Researcher: The target is a bacterial reactive intermediate/imine deaminase: MPEVKPRISNAGWLTSGQIAINPQTGKLEGKTAKEQTQRVLSNIKAILSEIGLTEKNIVKTTVYLTDLSNFREVNEVYGKFFKDHKPARETVEVSNLPLGALVEISAIAVIEDV

The starting nanobody, numbered sequentially along its chain, is: QVQLQESGGGLVQAGGSLRLSCAASGRTSGIVELGWFRQAPGTEREFVAAIVVKRDKTYYADSVKGRFTISIDKAKNTVYLQMNSLKPEDTAVYYCAALAIVGGGRAEEYWGQGTQVTVSS

Predicted structure:
């Protein structure tokens, strides 16, 4: 699996786009966009914790969906994950995602609290 | 690009009913979801109900389930909110919202200007 490489910039750390790969099995997990979003956000949180960060360090996300009709279900999970912390967000409908995933999220995080 | 116009707000006694309408115009072919939000003074805007246009699937906030019904007339690009058994805590400005695909596959949110609903005890 490709490693997440830290990217040094004035804007902070950028994670690669995450899809709903279960890190224990290496396979895509979840049949619905809701389930896949849960896995994606857990993966992002785990990646951030490896460098001492949490979801509160995220300042921007890009959410890719293969079907924007799934947005309400995705947003329910997304909102519970971030709670009162509200990163800037862009949502894009795309033709395909790797391995037939329904959801991909990339994130920009900063080292200092915002 | 998408313009939303709410109507149907007003003053009603507790236990009464109102039907809100929201007409969508402009570039409506990209609309994926239409819905209603509300905001009372001193509170954050909160979700009320939504309908996913292609699937006719509806979603409701827990506080309104069983009392409010969202529906759509696709030919008129108009979404409705039937509000029954109204309570004073339903008093708010109600906003229509649309989620639409625009150029490059990007999703954009569009909002109406709001219509006041006041429920007297």

Modeller: All structures and binding outcomes here are predictions, with no experimental measurements behind them.

Researcher: Is swapping the binder's arginine 55 to tyrosine and isoleucine 101 to lysine neutral for binding?

Modeller: No, it's predicted to be highly beneficial, and this becomes the running best. In CDR3, Lys101 keeps isoleucine's packing against the target's Leu68 and Glu93 and adds a salt bridge to Glu93. In CDR2, Tyr55 still rests on target Ser69 but gives up arginine's salt bridge to Asp67 and hydrogen bond to Asn70. The binder's Glu109 also gains a salt bridge to target Arg89. The new charge pairs may outweigh the losses, though neither swap can take sole credit.

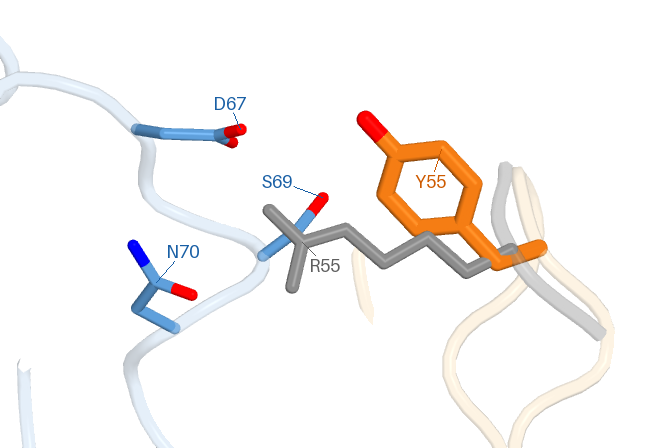
Arginine 55 to tyrosine near target Asp67, Ser69 and Asn70, with the old side chain gray, the new one orange and target residues blue. These views use one predicted model apiece and draw its polar contacts as dashes; a bond that most other predictions lack is treated as absent in the text.

Researcher: Would it bind better or worse after tyrosine 59 to isoleucine and leucine 99 to histidine?

Modeller: Much worse, by prediction. Tyr59 in CDR2 lies against the target's Arg72 and Glu73 and hydrogen-bonds to Glu73, whereas isoleucine touches only Arg72. His99 in CDR3 adds target Leu68 to leucine's contact with Phe71, but a polar ring may suit those greasy neighbours poorly.

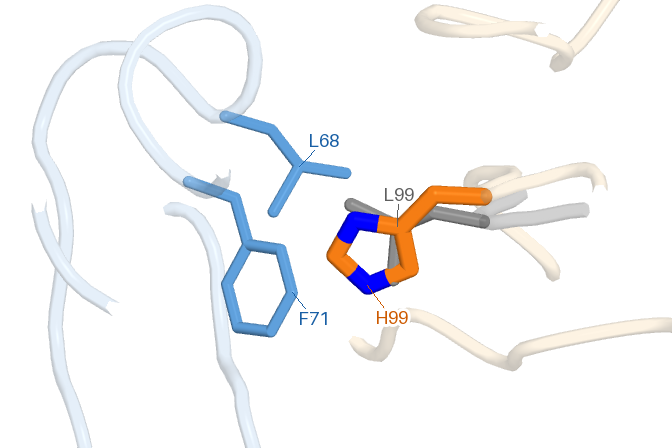
Leucine 99 to histidine, with target Leu68 and Phe71.

Researcher: Would lysine 57 to arginine and lysine 101 to arginine hurt binding?

Modeller: No, they should help, and both carry forward. Lys57 in CDR2 only grazes target Glu73, while Arg57 hydrogen-bonds to the backbone of target Ser69. Arg101 keeps the Leu68 contact and Glu93 salt bridge, though it stops packing against Glu93. The new hydrogen bond is a plausible source of the gain.

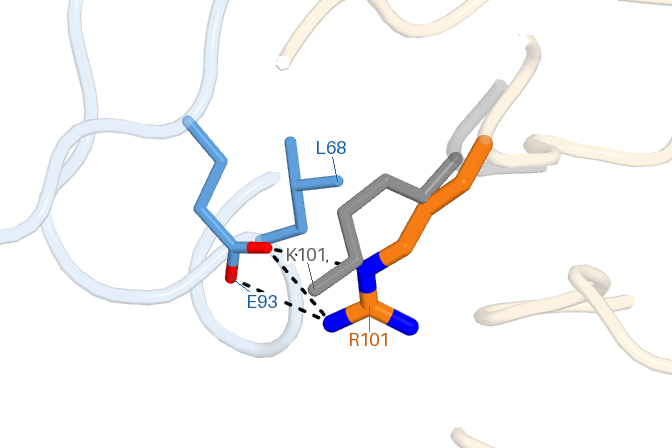
Lysine 101 to arginine, with target Leu68 and Glu93.

Researcher: How does a design with valine 32 to isoleucine and tyrosine 55 to histidine compare with the running best?

Modeller: Its predicted affinity falls short. Ile32 in CDR1 meets target Leu68 just as valine does, but the smaller His55 hardly reaches target Ser69, and the binder's Ala107 loses its packing on target Thr91. A looser fit may be the cost.

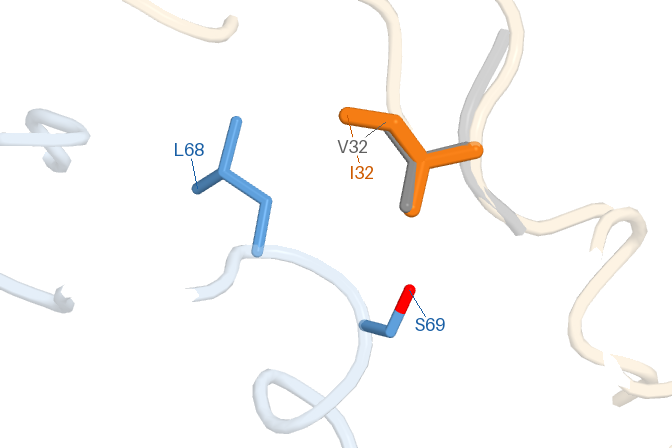
Valine 32 to isoleucine, with target Leu68 and Ser69.

Researcher: What happens to affinity with glutamate 33 to tryptophan and arginine 101 to glycine?

Modeller: Predicted affinity falls sharply, and no reliable binding pose emerges. Glu33 in CDR1 normally pairs with target Arg72, and Arg101 with target Glu93. Neither replacement has a charge to sustain those salt bridges.

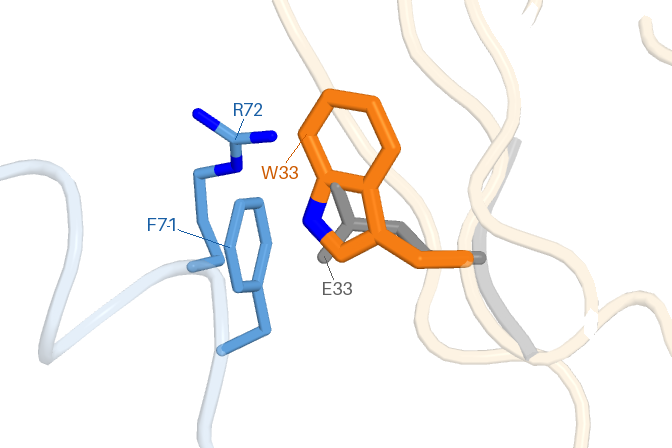
Glutamate 33 to tryptophan, overlaid on the earlier pose, with target Phe71 and Arg72.

Researcher: Is valine 32 to glutamine with arginine 101 to histidine a neutral change?

Modeller: No, it's predicted to be very detrimental, and the binder can't be placed with confidence. Glutamine is polar where valine offers target Leu68 a hydrophobic partner. Histidine, short and mostly uncharged, is probably a poor substitute opposite target Glu93.

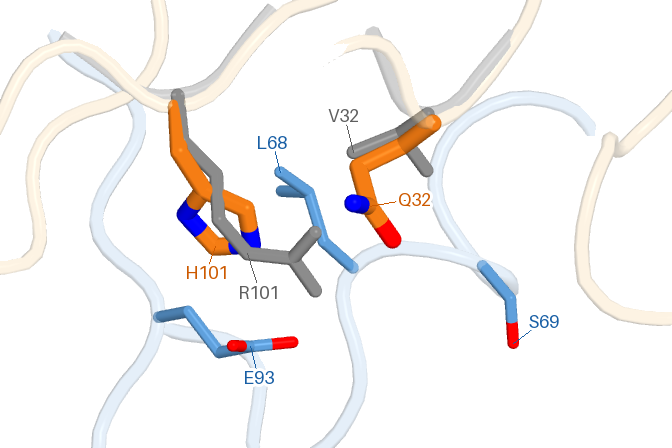
Arginine 101 to histidine and valine 32 to glutamine, with target Leu68, Ser69 and Glu93.

Researcher: Better or worse after alanine 107 to isoleucine and glutamate 109 to methionine?

Modeller: Far worse in the model, with no dependable pose. Both sit in CDR3. Ala107 nestles against the target's Leu68 and Thr91 and forms a backbone-to-backbone hydrogen bond with Thr91, which a branched side chain might disturb. Glu109 touches target Phe71 and pairs with Arg89, a salt bridge methionine cannot make.

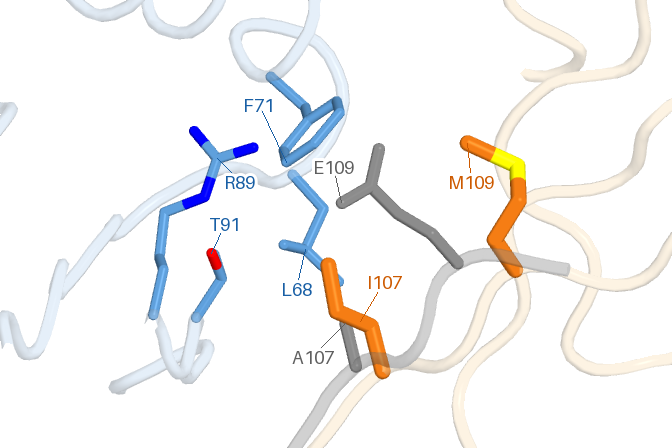
Alanine 107 to isoleucine and glutamate 109 to methionine, with target Leu68, Phe71, Arg89 and Thr91.

Researcher: Would glutamate 33 to tryptophan hurt on its own?

Modeller: Yes, it's predicted to hurt badly. Even with Arg101 intact, the pose is uncertain. Replacing the acidic partner of target Arg72 with a bulky ring is enough, whether through lost charge or crowding.

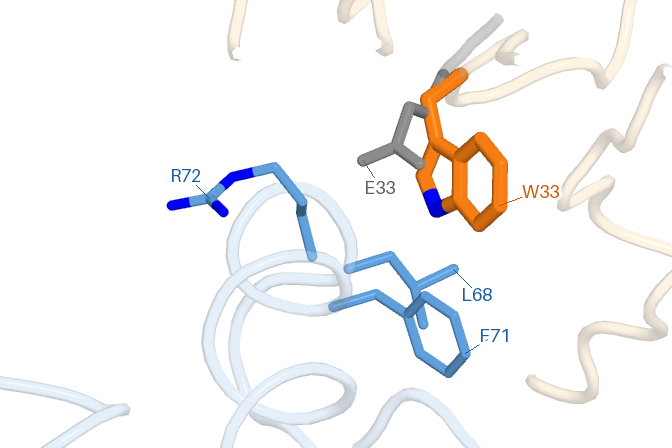
Glutamate 33 to tryptophan, with target Leu68, Phe71 and Arg72.

Researcher: How does glutamate 33 to tyrosine compare with the running best?

Modeller: It falls far short in predicted affinity. Tyr33 still lies against target Arg72, but without the salt bridge. The binder's Tyr55 and Tyr59 also lose hold of target Ser69 and Glu73, respectively, and a new salt bridge from its Arg106 to target Glu90 doesn't compensate. Packing alone seems insufficient at position 33.

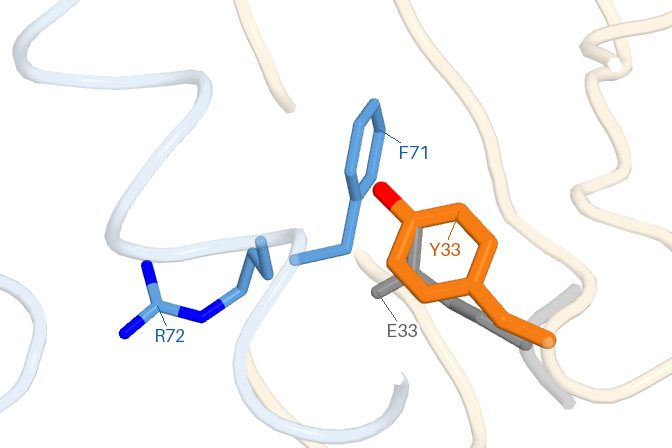
Glutamate 33 to tyrosine, with target Phe71 and Arg72.

Researcher: What happens with tyrosine 55 to arginine and glycine 105 to lysine?

Modeller: Computed affinity falls. Arg55 keeps the packing on target Ser69, adds a hydrogen bond to it and regains the Asp67 salt bridge. Lys105 in CDR3 retains glycine's backbone hydrogen bond to target Glu93. These contacts don't explain the drop, though the loop may need glycine's flexibility.

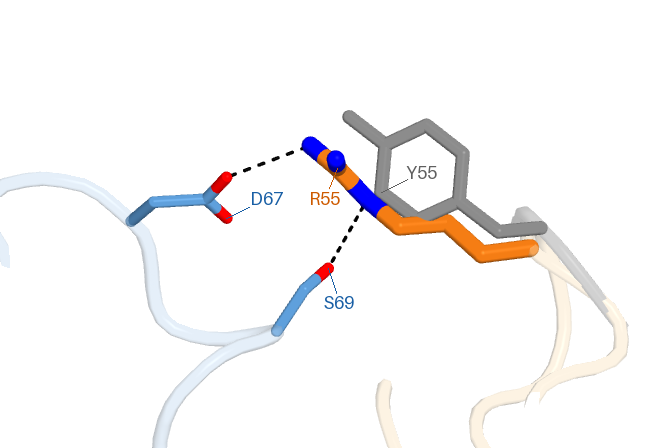
Tyrosine 55 to arginine, with target Asp67 and Ser69.

Researcher: Is leucine 99 to phenylalanine neutral?

Modeller: No, it's predicted to be beneficial, and it joins the running best. Leucine touches only target Phe71, while the larger ring also reaches Leu68 and Thr91, probably filling this largely hydrophobic patch better. Nearby, the binder's Arg106 gains packing on target Glu90, and its Ala107 loses packing on Thr91.

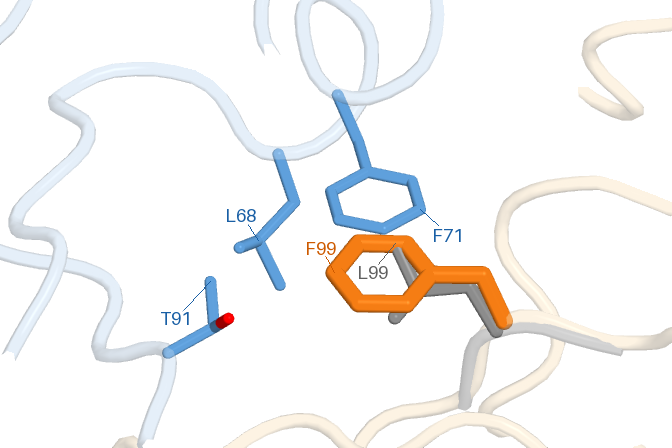
Leucine 99 to phenylalanine, with target Leu68, Phe71 and Thr91.

Researcher: Would it bind better or worse after arginine 101 to asparagine?

Modeller: Worse, according to the prediction. Asn101 still touches target Leu68 but cannot form the salt bridge with Glu93. A new hydrogen bond from the binder's Tyr55 to target Asp67 doesn't make up for it. This single swap suggests the positive charge matters.

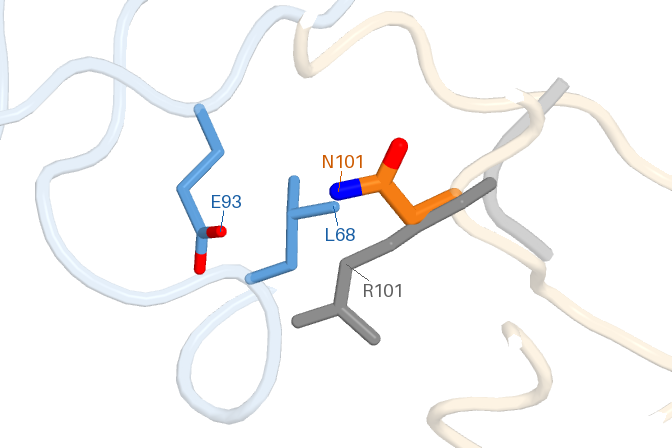
Arginine 101 to asparagine, with target Leu68 and Glu93.

Researcher: Would tyrosine 59 to aspartate and arginine 106 to glycine hurt?

Modeller: Yes, the expected loss is large. Asp59 gains a salt bridge to target Arg72 but abandons tyrosine's packing and hydrogen bond with Glu73. In CDR3, Arg106 lies against target Glu90 and pairs with its charge, whereas glycine merely brushes Thr91. One new salt bridge apparently can't cover both losses.

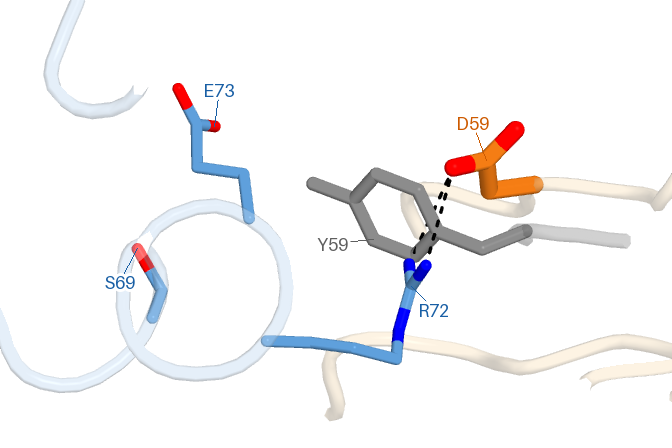
Tyrosine 59 to aspartate, with target Ser69, Arg72 and Glu73.

Researcher: How does glutamate 109 to arginine compare?

Modeller: It's predicted to fall well below the running best. The Phe71 contact and Arg89 salt bridge on the target disappear, and the new positive charge sits near target Arg72, where repulsion is likely. CDR2 contacts shift too: Lys54 gains a salt bridge to target Asp67, but Arg57 and Tyr59 lose their hydrogen bonds.

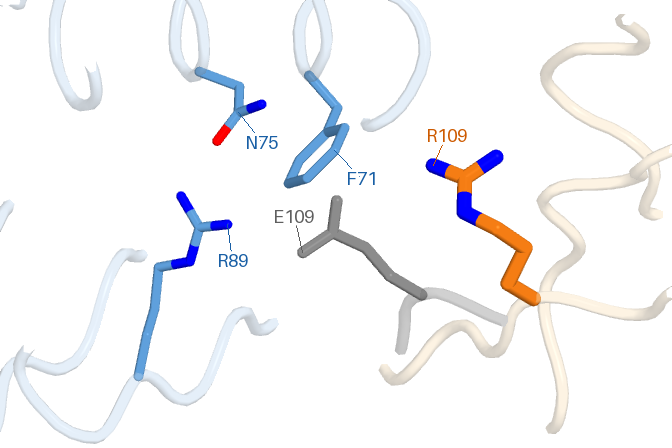
Glutamate 109 to arginine, with target Phe71, Asn75 and Arg89.

Researcher: What happens with glutamate 33 to glutamine and tyrosine 55 to valine?

Modeller: Modelled affinity drops steeply, with no convincing pose. Glutamine has glutamate's shape but lacks the charge to pair with target Arg72, and valine may be too short to reach target Ser69. That fits a need for charge at 33, although the second swap clouds the comparison.

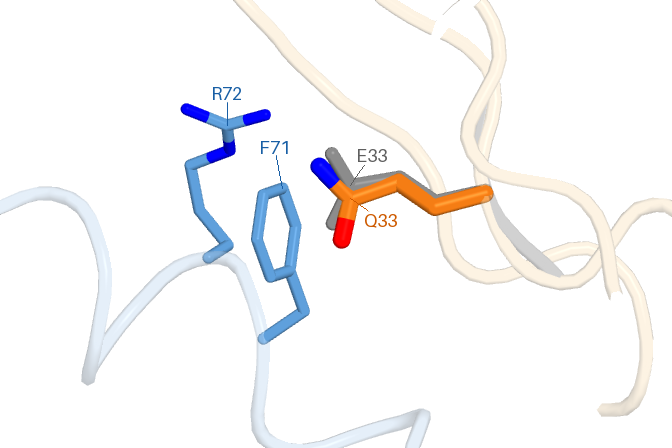
Glutamate 33 to glutamine, overlaid on the earlier pose, with target Phe71 and Arg72.

Researcher: Is arginine 101 to glutamate neutral?

Modeller: No, it's predicted to be severely detrimental, leaving the pose unresolved. An acid would now face target Glu93, presumably turning attraction into repulsion. That would explain why it costs more than neutral asparagine does.

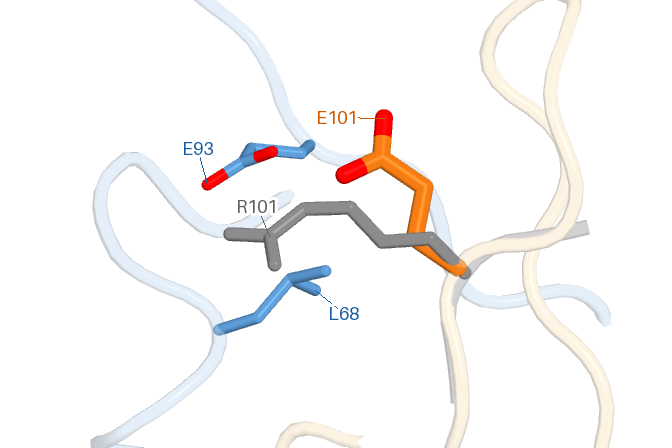
Arginine 101 to glutamate, overlaid on the earlier pose, with target Leu68 and Glu93.

Researcher: Better or worse after tyrosine 55 to phenylalanine and glutamate 109 to phenylalanine?

Modeller: Much worse, the prediction says. Phe55 preserves the contact with target Ser69, and Phe109 the one with target Phe71, but the salt bridge to Arg89 is gone. That seems the likelier cause, since methionine and arginine at 109 also come with large drops.

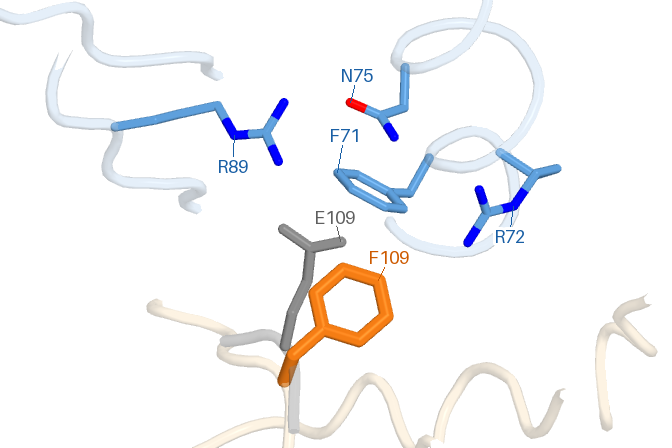
Glutamate 109 to phenylalanine, with target Phe71, Arg72, Asn75 and Arg89.

Researcher: Would valine 52 to threonine and phenylalanine 99 to leucine hurt?

Modeller: Yes, they're predicted to hurt. Thr52 in CDR2 meets target Ser69 as valine does, although the binder's Arg57 trades its hydrogen bond there for a salt bridge to target Glu73. Leu99 keeps target Phe71 but loses Leu68 and Thr91, probably undoing the earlier gain.

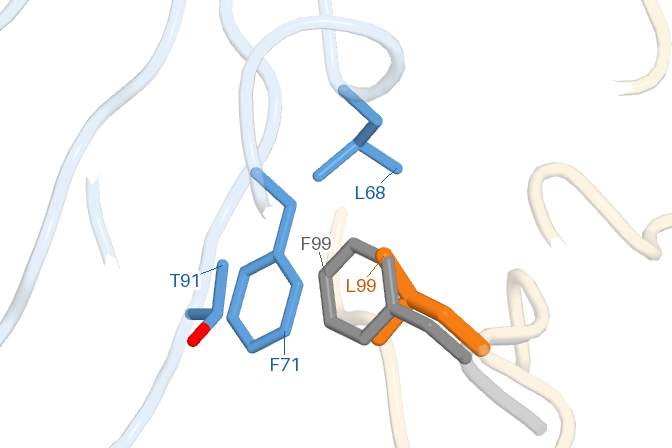
Phenylalanine 99 to leucine, with target Leu68, Phe71 and Thr91.

Researcher: How does alanine 50 to aspartate with valine 52 to proline compare?

Modeller: It falls far short in computed affinity. Asp50 in CDR2 presses against target Arg72, which alanine scarcely reaches, but forms no salt bridge. The binder's Glu33 loses its own bridge to Arg72 and hydrogen-bonds to that residue's backbone instead. Pro52 largely withdraws from target Ser69, and Arg57's hydrogen bond there goes. The extra acid may displace Glu33, or proline may distort the loop.

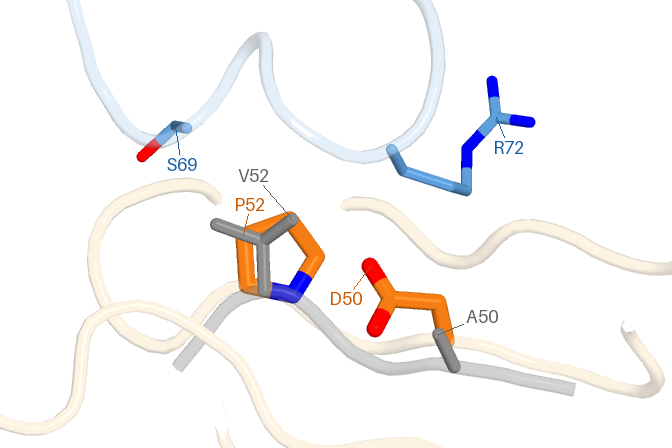
Alanine 50 to aspartate and valine 52 to proline, with target Ser69 and Arg72.

Researcher: Which design is best overall?

Modeller: The one carrying Tyr55, Arg57, Phe99 and Arg101. It has a confidently modelled interface and is predicted to bind far better than the start: QVQLQESGGGLVQAGGSLRLSCAASGRTSGIVELGWFRQAPGTEREFVAAIVVKYDRTYYADSVKGRFTISIDKAKNTVYLQMNSLKPEDTAVYYCAAFARVGGGRAEEYWGQGTQVTVSS

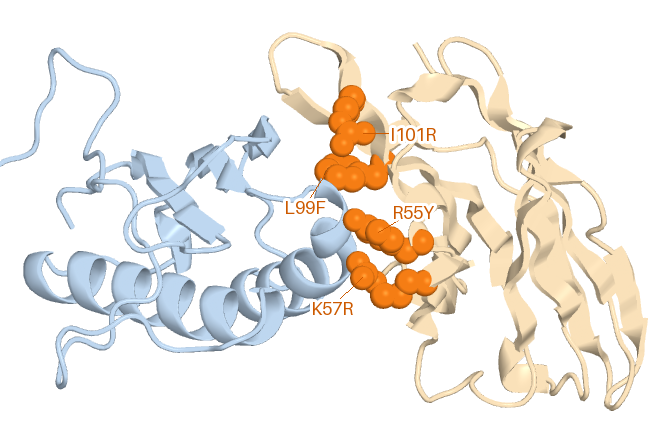
The final complex, with the target pale blue, the binder pale orange and side chains that differ from the start as orange spheres.

Researcher: What does this target want from a binder?

Modeller: The predictions favor matched charges around a hydrophobic patch. On the binder, that means glutamate at 33 for target Arg72, glutamate at 109 for target Arg89, and a long positive side chain at 101 for target Glu93. Phenylalanine at 99 covers the target's Leu68, Phe71 and Thr91.

The evidence elsewhere comes from paired swaps and is less certain. It favors the binder's Val32 against target Leu68, its Val52, Tyr55 and Arg57 around target Ser69, its Tyr59 at target Glu73, and its Arg106 at target Glu90. Small residues at 105 and 107 appear to suit CDR3's backbone bonds to the target strand.

The predictions disfavor removing or reversing the charges at 33, 101 and 109, even when the replacement still packs, and adding a contact at the expense of an established one.